Student: Which surface of the target does this binder cover? The target is a reactive intermediate/imine deaminase from a Coxiellaceae bacterium, and the design is a 63-residue minibinder.

Target: MTISSIHTDNAAQPIGPYQQACCFEKILWTSGQIGLHPETGTLTQDPQKQIQQALDNCQAILQAGNSDWQHVIKATLFTTDMTLMPIINDLYTTHLGSHRPARSCVEVSQLPKGACFEIELVAIQNPTN

Starting binder: MIEELQVNFKDGEYVIARGKVDDKGNFEMKFVNEDDEIKSAKGNLKSPEIESDDDKIDSIVKV

The predicted pose of the binder on its target:
Amino acid sequence: MTISSIHTDNAAQPIGPYQQACCFEKILWTSGQIGLHPETGTLTQDPQKQIQQALDNCQAILQAGNSDWQHVIKATLFTTDMTLMPIINDLYTTHLGSHRPARSCVEVSQLPKGACFEIELVAIQNPTN
Amino acid sequence: MIEELQVNFKDGEYVIARGKVDDKGNFEMKFVNEDDEIKSAKGNLKSPEIESDDDKIDSIVKV
Repeated sequence: MTISSIHTDNAAQPIGPYQQACCFEKILWTSGQIGLHPETGTLTQDPQKQIQQALDNCQAILQAGNSDWQHVIKATLFTTDMTLMPIINDLYTTHLGSHRPARSCVEVSQLPKGACFEIELVAIQNPTN
Repeated sequence: MIEELQVNFKDGEYVIARGKVDDKGNFEMKFVNEDDEIKSAKGNLKSPEIESDDDKIDSIVKV
């Protein structure tokens, strides 16, 4: 009965005291992901580029954790501007295809580094056998 | 030392990225520019001179 950690160089590096994801009993919980570039740590100011990068960071973490978008069971989305929801939904759906996990989305006053979007996921890991 | 540096472009836009900064203010960094290209820059935070493969940089400052 052990908590393990997930790390990949293909997602944004942690900017505080947390792991990119933790796993317990084949369930994977990601930290909140903002649109930081994996190699450079760049945060662009363009909302669409931020959303896309945050989703790509999630994808890399899922892959490193032996999971994928089709095994996501919960997504929690944060934005500083709810008018971004059409763009968020469009990019989000591109990753999920027809899969529809449980979802919350809220507007907040601020996110780390002045980001406009943050997302965290709970997913089920694939069997290792 | 790793610091957050703001790269200001000539068109008034900017990005924030990580850079290595020494105790004399010399910096070296990589960043994603407006064309989604990874570029490099180095210089000194107390000097306007910037060495980069991106010709659209106006200034680089500490956040």

Tutor: Mainly a loop running from target H37 to Q45, plus K49 on a helix and K113 on another loop. The binder's second strand pairs with the main loop through backbone hydrogen bonds, I16 to target L43 and R18 to target T40. All structures and outcomes here are computed, with none tested by experiment.

Student: What does R18L+I38L do to complex formation?

Tutor: Complex formation is predicted to be disfavoured. Besides its backbone pairing, binder R18 hydrogen-bonds to the backbone of target E39, while binder I38 rests against target H37 and T40. Leucine cannot hydrogen-bond through its side chain, which may matter, but the variant has no reliable placement to inspect.

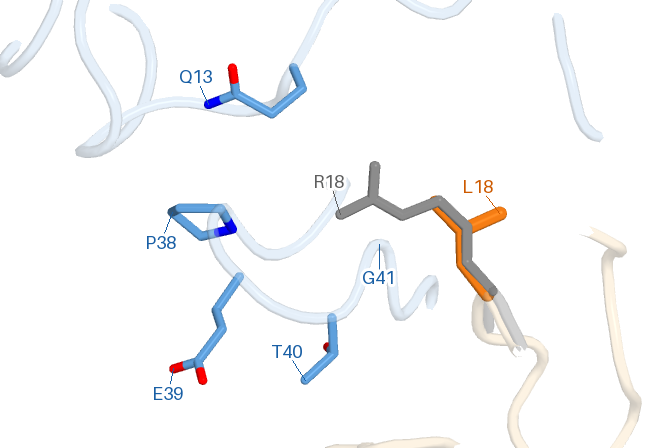
R18L near target E39 and T40, with the old side chain gray, the new one orange and target residues blue. Dashes in these pictures mark polar contacts in a single prediction; some don't hold up in repeat predictions, and the text doesn't count them.

Student: Is E4I+F31H a weaker or stronger partner?

Tutor: Weaker, the predictions suggest, with no dependable binding arrangement. Binder E4 forms a salt bridge with target K113 that isoleucine cannot keep. Binder F31 only grazes target T40 and T42, so histidine might act through the binder's fold.

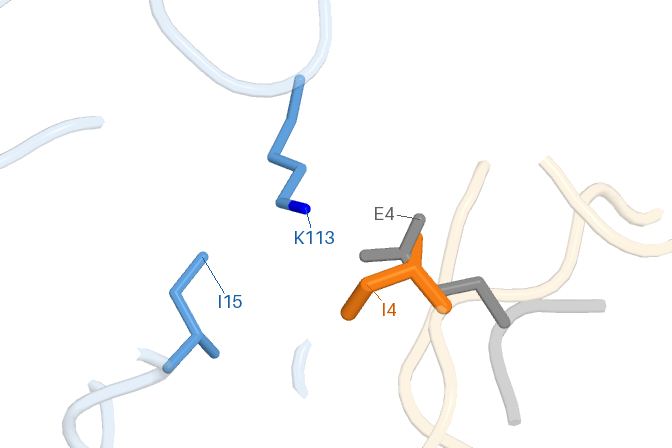
E4I beside target I15 and K113.

Student: I wonder whether Y14W+A17L weakens or strengthens binding.

Tutor: It weakens predicted binding, and the docking becomes uncertain. Binder Y14 lies against target Q45 and hydrogen-bonds to it, while binder A17 touches target T42. Both swaps add bulk, which may not fit so close to the loop.

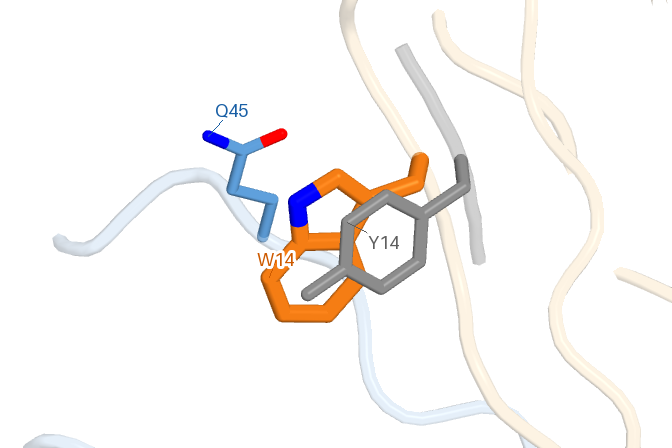
Y14W beside target Q45.

Student: Does R18Y+D36K bind better or worse than the running best?

Tutor: Far worse; predicted binding drops sharply. Binder D36 forms a salt bridge with target K49, so lysine probably brings repulsion, and tyrosine may not reproduce arginine's bond to target E39. No trustworthy complex emerges to confirm either idea.

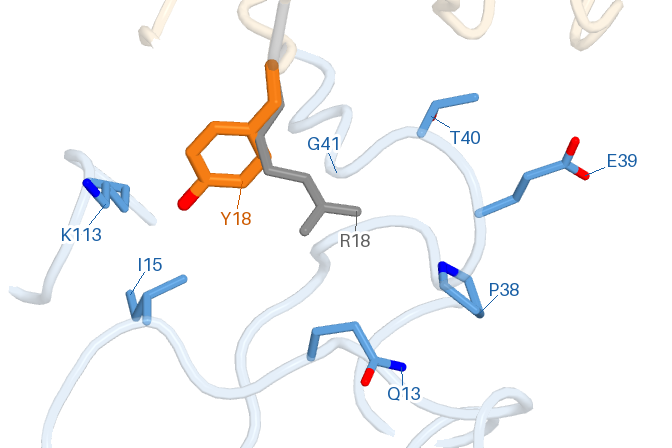
R18Y laid onto the earlier design's pose, near target E39, T40 and G41.

Student: What's the likely effect of I16P+R18E?

Tutor: A large predicted loss, leaving the binder's position unresolved. Both swaps fall on residues that pair with the target backbone. Proline lacks an amide hydrogen and distorts strands, so it plausibly breaks the pairing with target L43, while glutamate brings negative charge near target E39.

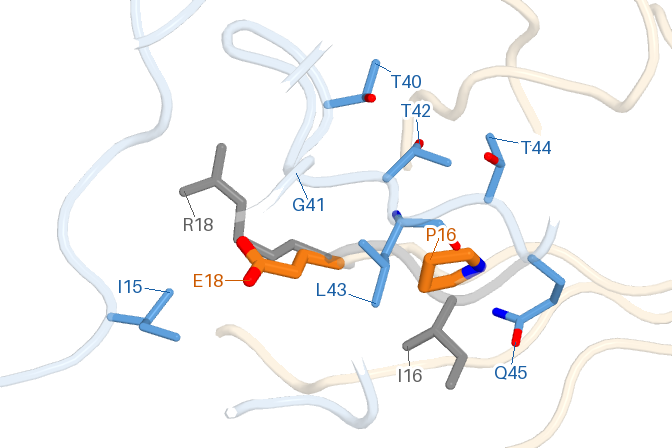
I16P+R18E laid onto the earlier design's pose, along target T40 to Q45.

Student: Predict how I16F+A17H affects complex formation.

Tutor: It is predicted to be strongly disfavoured. Two rings arrive where the strand meets target T42 and L43. They may crowd the backbones apart, though the modelled complex is too uncertain to show that.

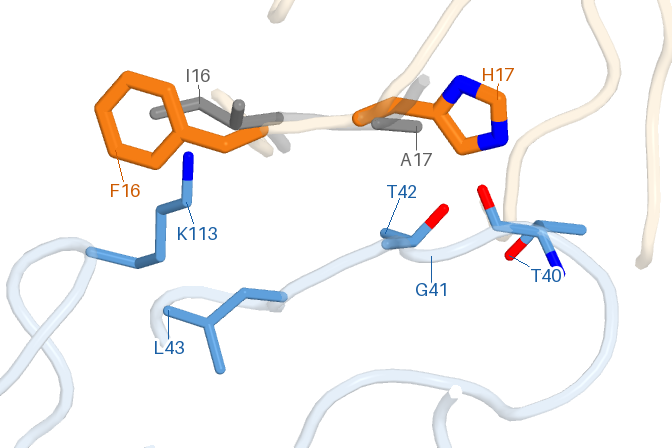
I16F+A17H near target T42, L43 and K113.

Student: Does I16N+D36Y make a weaker or stronger partner?

Tutor: Weaker, by prediction, and without a settled position. Tyrosine removes the charge that pairs with target K49. Asparagine could keep the backbone bond to target L43, but it generally suits strands less well than isoleucine.

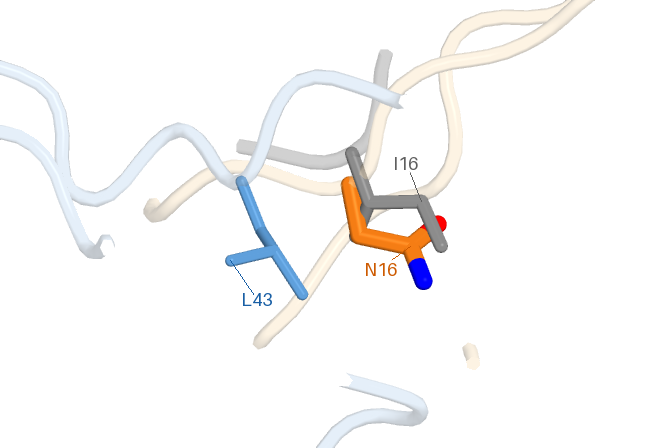
I16N beside target L43.

Student: Can you tell me whether E4W+V7I changes binding?

Tutor: Predicted binding is far stronger, and this becomes the running best. Binder W4 gives up the salt bridge to target K113 but still lies against that residue, and it now reaches target I15, L36 and G41. Binder I16 also gains packing against target L43 and K113. Burying a broad ring in this largely nonpolar patch probably outweighs the lost charge pair. Binder position 7 makes no lasting contact before or after, but its contribution cannot be separated out.

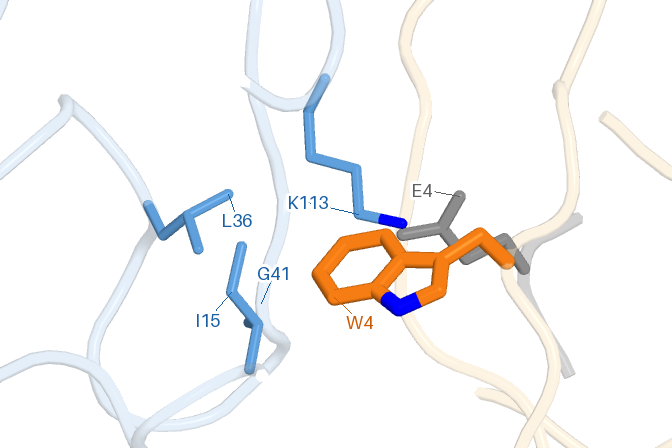
E4W among target I15, L36, G41 and K113.

Student: I'm considering V32I+E34A on top of those swaps. Better or worse?

Tutor: Worse; predicted binding drops. Binder I32 keeps valine's contacts with target H37 and T42, including the backbone hydrogen bond to T42, and binder position 34 only brushes target K49 either way. The contacts don't explain this loss.

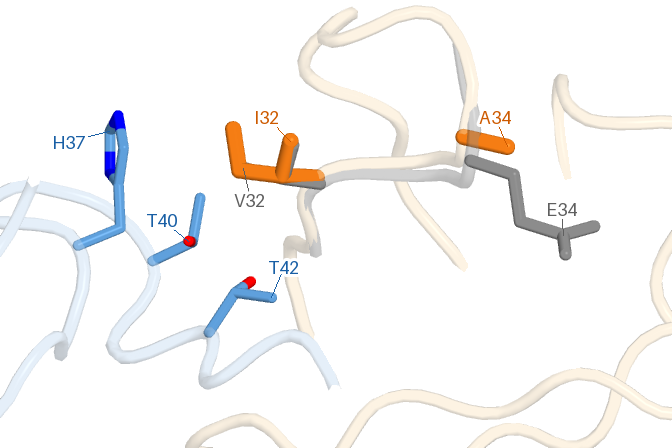
V32I+E34A with target H37, T40 and T42.

Student: What's the likely effect of R18V+V32A?

Tutor: A large loss in modelled binding. Binder A32 keeps the same partners, but V18 loses the hydrogen bonds to target E39 and T40 and scarcely reaches the loop. Binder I16 and K30 lose packing too, suggesting a wider loosening of the interface.

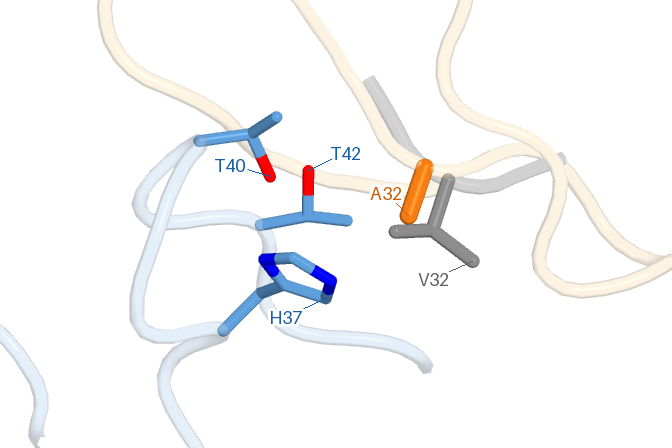
V32A near target H37, T40 and T42.

Student: What is the outcome of G19A+S47D for complex formation?

Tutor: It is predicted to be favoured, so both swaps join the running best. Neither position has steady contact with the target before or after, yet binder W4 gains a hydrogen bond to the backbone of target G41. Replacing flexible glycine may steady the second strand, although the new aspartate in a binder loop could also contribute.

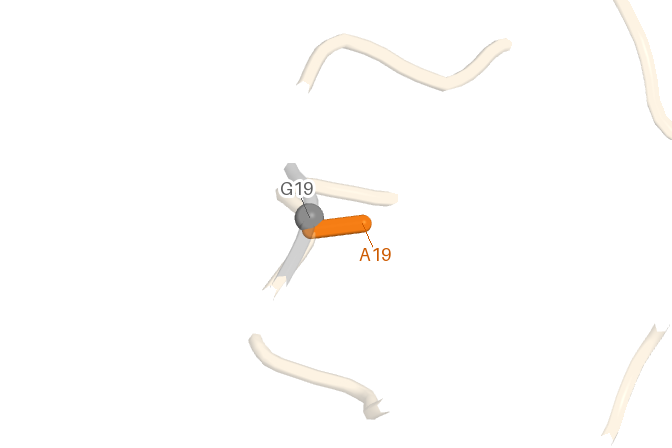
G19A, with no target residue close enough to be drawn.

Student: Is R18I+K30R a weaker or stronger partner?

Tutor: Much weaker, the predictions indicate. Binder R30 preserves lysine's salt bridge to target E39 and its contact with target T40. Binder I18 touches target G41 but loses both of arginine's hydrogen bonds to the loop, and binder W4 trades its bond to G41 for contact with target L36. The lost hydrogen bonds seem the likeliest cause.

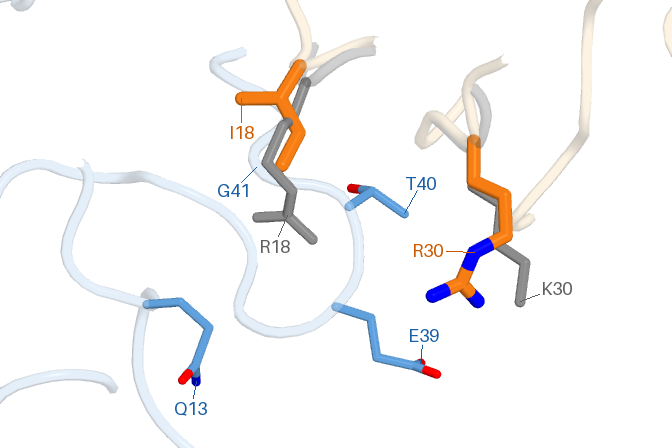
R18I+K30R near target E39, T40 and G41.

Student: I wonder how K30Q+F31W affects binding strength.

Tutor: It is predicted to be far weaker, with no credible docking. Glutamine cannot replace the salt bridge from binder K30 to target E39, and tryptophan may be too large at a position that hardly meets the target.

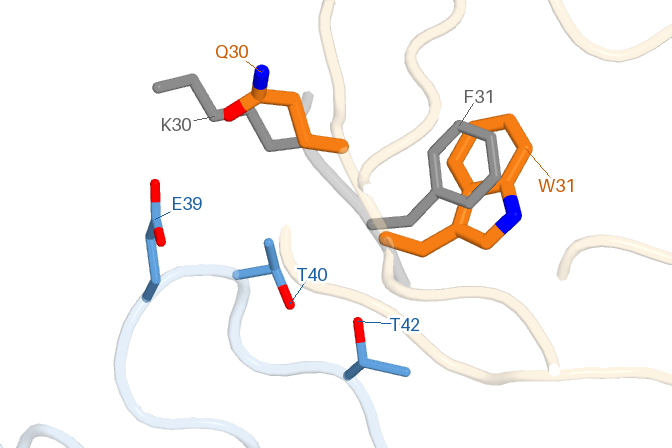
K30Q+F31W near target E39, T40 and T42.

Student: Suppose I order Y14E+V32A. Is it better or worse than the running best?

Tutor: Much worse; expected binding falls steeply. Binder E14 still hydrogen-bonds to target Q45 but lacks the ring's packing, and binder A32 holds target T42 while losing target H37. Binder E34 gains a backbone hydrogen bond to target K49, which apparently cannot offset the thinner packing.

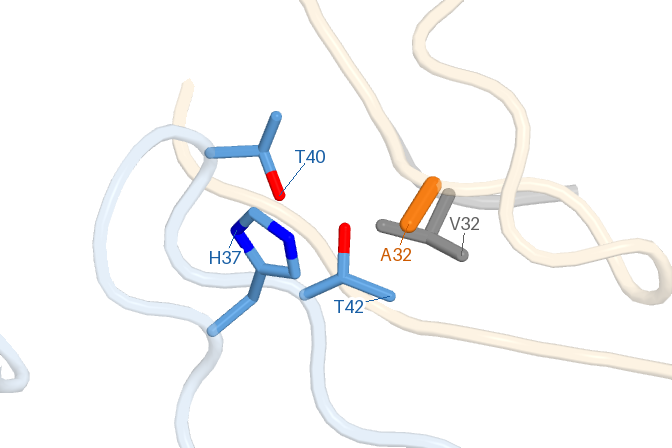
V32A beside target H37, T40 and T42.

Student: What should I expect from A17L+F31M?

Tutor: A large predicted loss, with no clear bound arrangement. Both variants carrying A17L fare poorly, consistent with little room against target T42. Each has another swap, though, and here methionine removes a ring that might support the binder's fold.

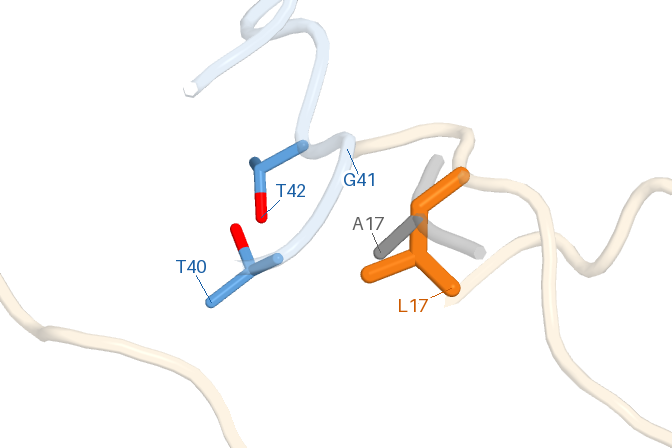
A17L laid onto the earlier design's pose, near target T40, G41 and T42.

Student: Predict the effect of A17V+V32Y on complex formation.

Tutor: It is predicted to be strongly disfavoured. Binder A17 and V32 both sit against target T42, so enlarging them together may overfill that space. The new contacts cannot be read with confidence.

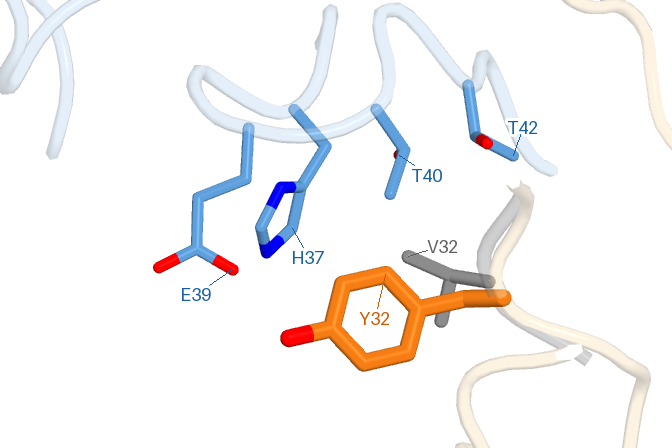
V32Y near target H37, E39, T40 and T42.

Student: Is K30M+F31Y a weaker or stronger partner?

Tutor: Weaker, as modelled. Binder M30 still lies against target T40 but loses the salt bridge to target E39, and binder I38 slips off T40. Binder Y31 stays as peripheral as phenylalanine. This suggests that the positive charge matters, without isolating it.

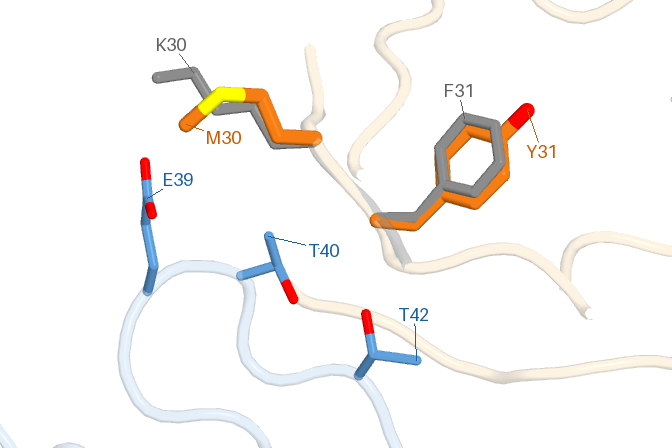
K30M+F31Y near target E39, T40 and T42.

Student: Can you tell me whether I16W+D36W strengthens or weakens binding?

Tutor: It greatly weakens predicted binding, and no convincing complex forms. Binder I16 fits against target L43 and K113, where tryptophan may be too bulky, and replacing binder D36 again removes the charge facing target K49.

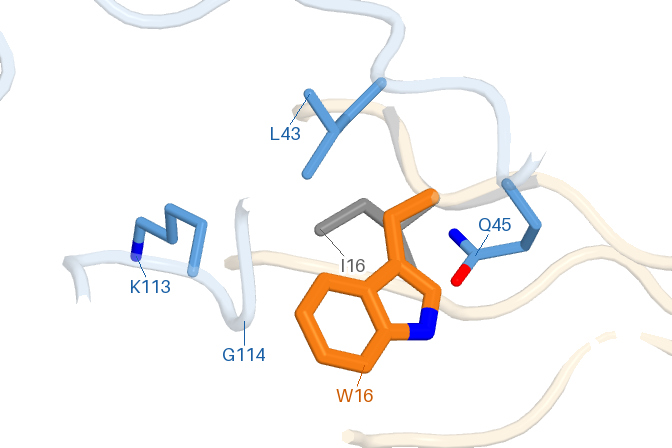
I16W laid onto the earlier design's pose, near target L43, Q45 and K113.

Student: Which design is best overall?

Tutor: The one carrying E4W+V7I+G19A+S47D, which has a confidently modelled interface and is predicted to bind far better than the start.

Its sequence is: MIEWLQINFKDGEYVIARAKVDDKGNFEMKFVNEDDEIKSAKGNLKDPEIESDDDKIDSIVKV

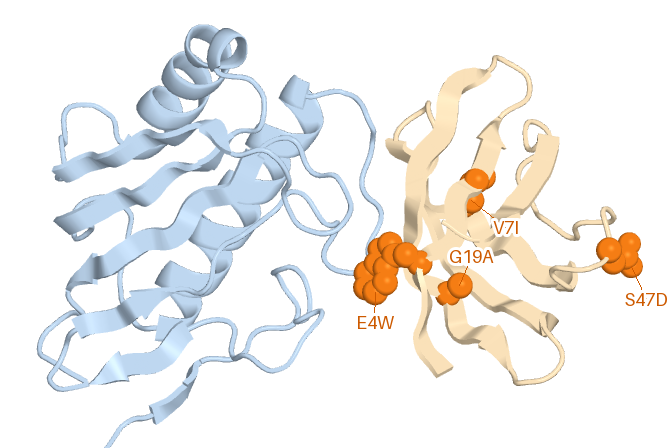
The whole final complex, with the target pale blue, the binder pale orange and side chains that differ from the start as orange spheres.

Student: What does this target want from a binder?

Tutor: The predictions favour a strand paired with the target loop at T40 and L43. On the binder, that means isoleucine at 16 and arginine at 18, whose side chain also bonds to the loop. They favour tryptophan at 4 against target I15 and K113, accompanied by binder I7, A19 and D47, whose separate roles are unknown.

Around that core, they favour modest side chains at binder V15, A17 and V32 against target T42, and a ring at binder Y14 against target Q45. Complementary charges complete the interface, with binder K30 facing target E39 and binder D36 facing target K49.

Because the swaps come in pairs, these assignments are inferences. With that caution, the predictions argue against replacing binder R18, putting proline or large rings at 16, enlarging 17, resizing 32, or removing the charges at 30 and 36. Every variant that alters binder F31 also fares worse, so slight contact with the target is no guarantee that a position is free to change.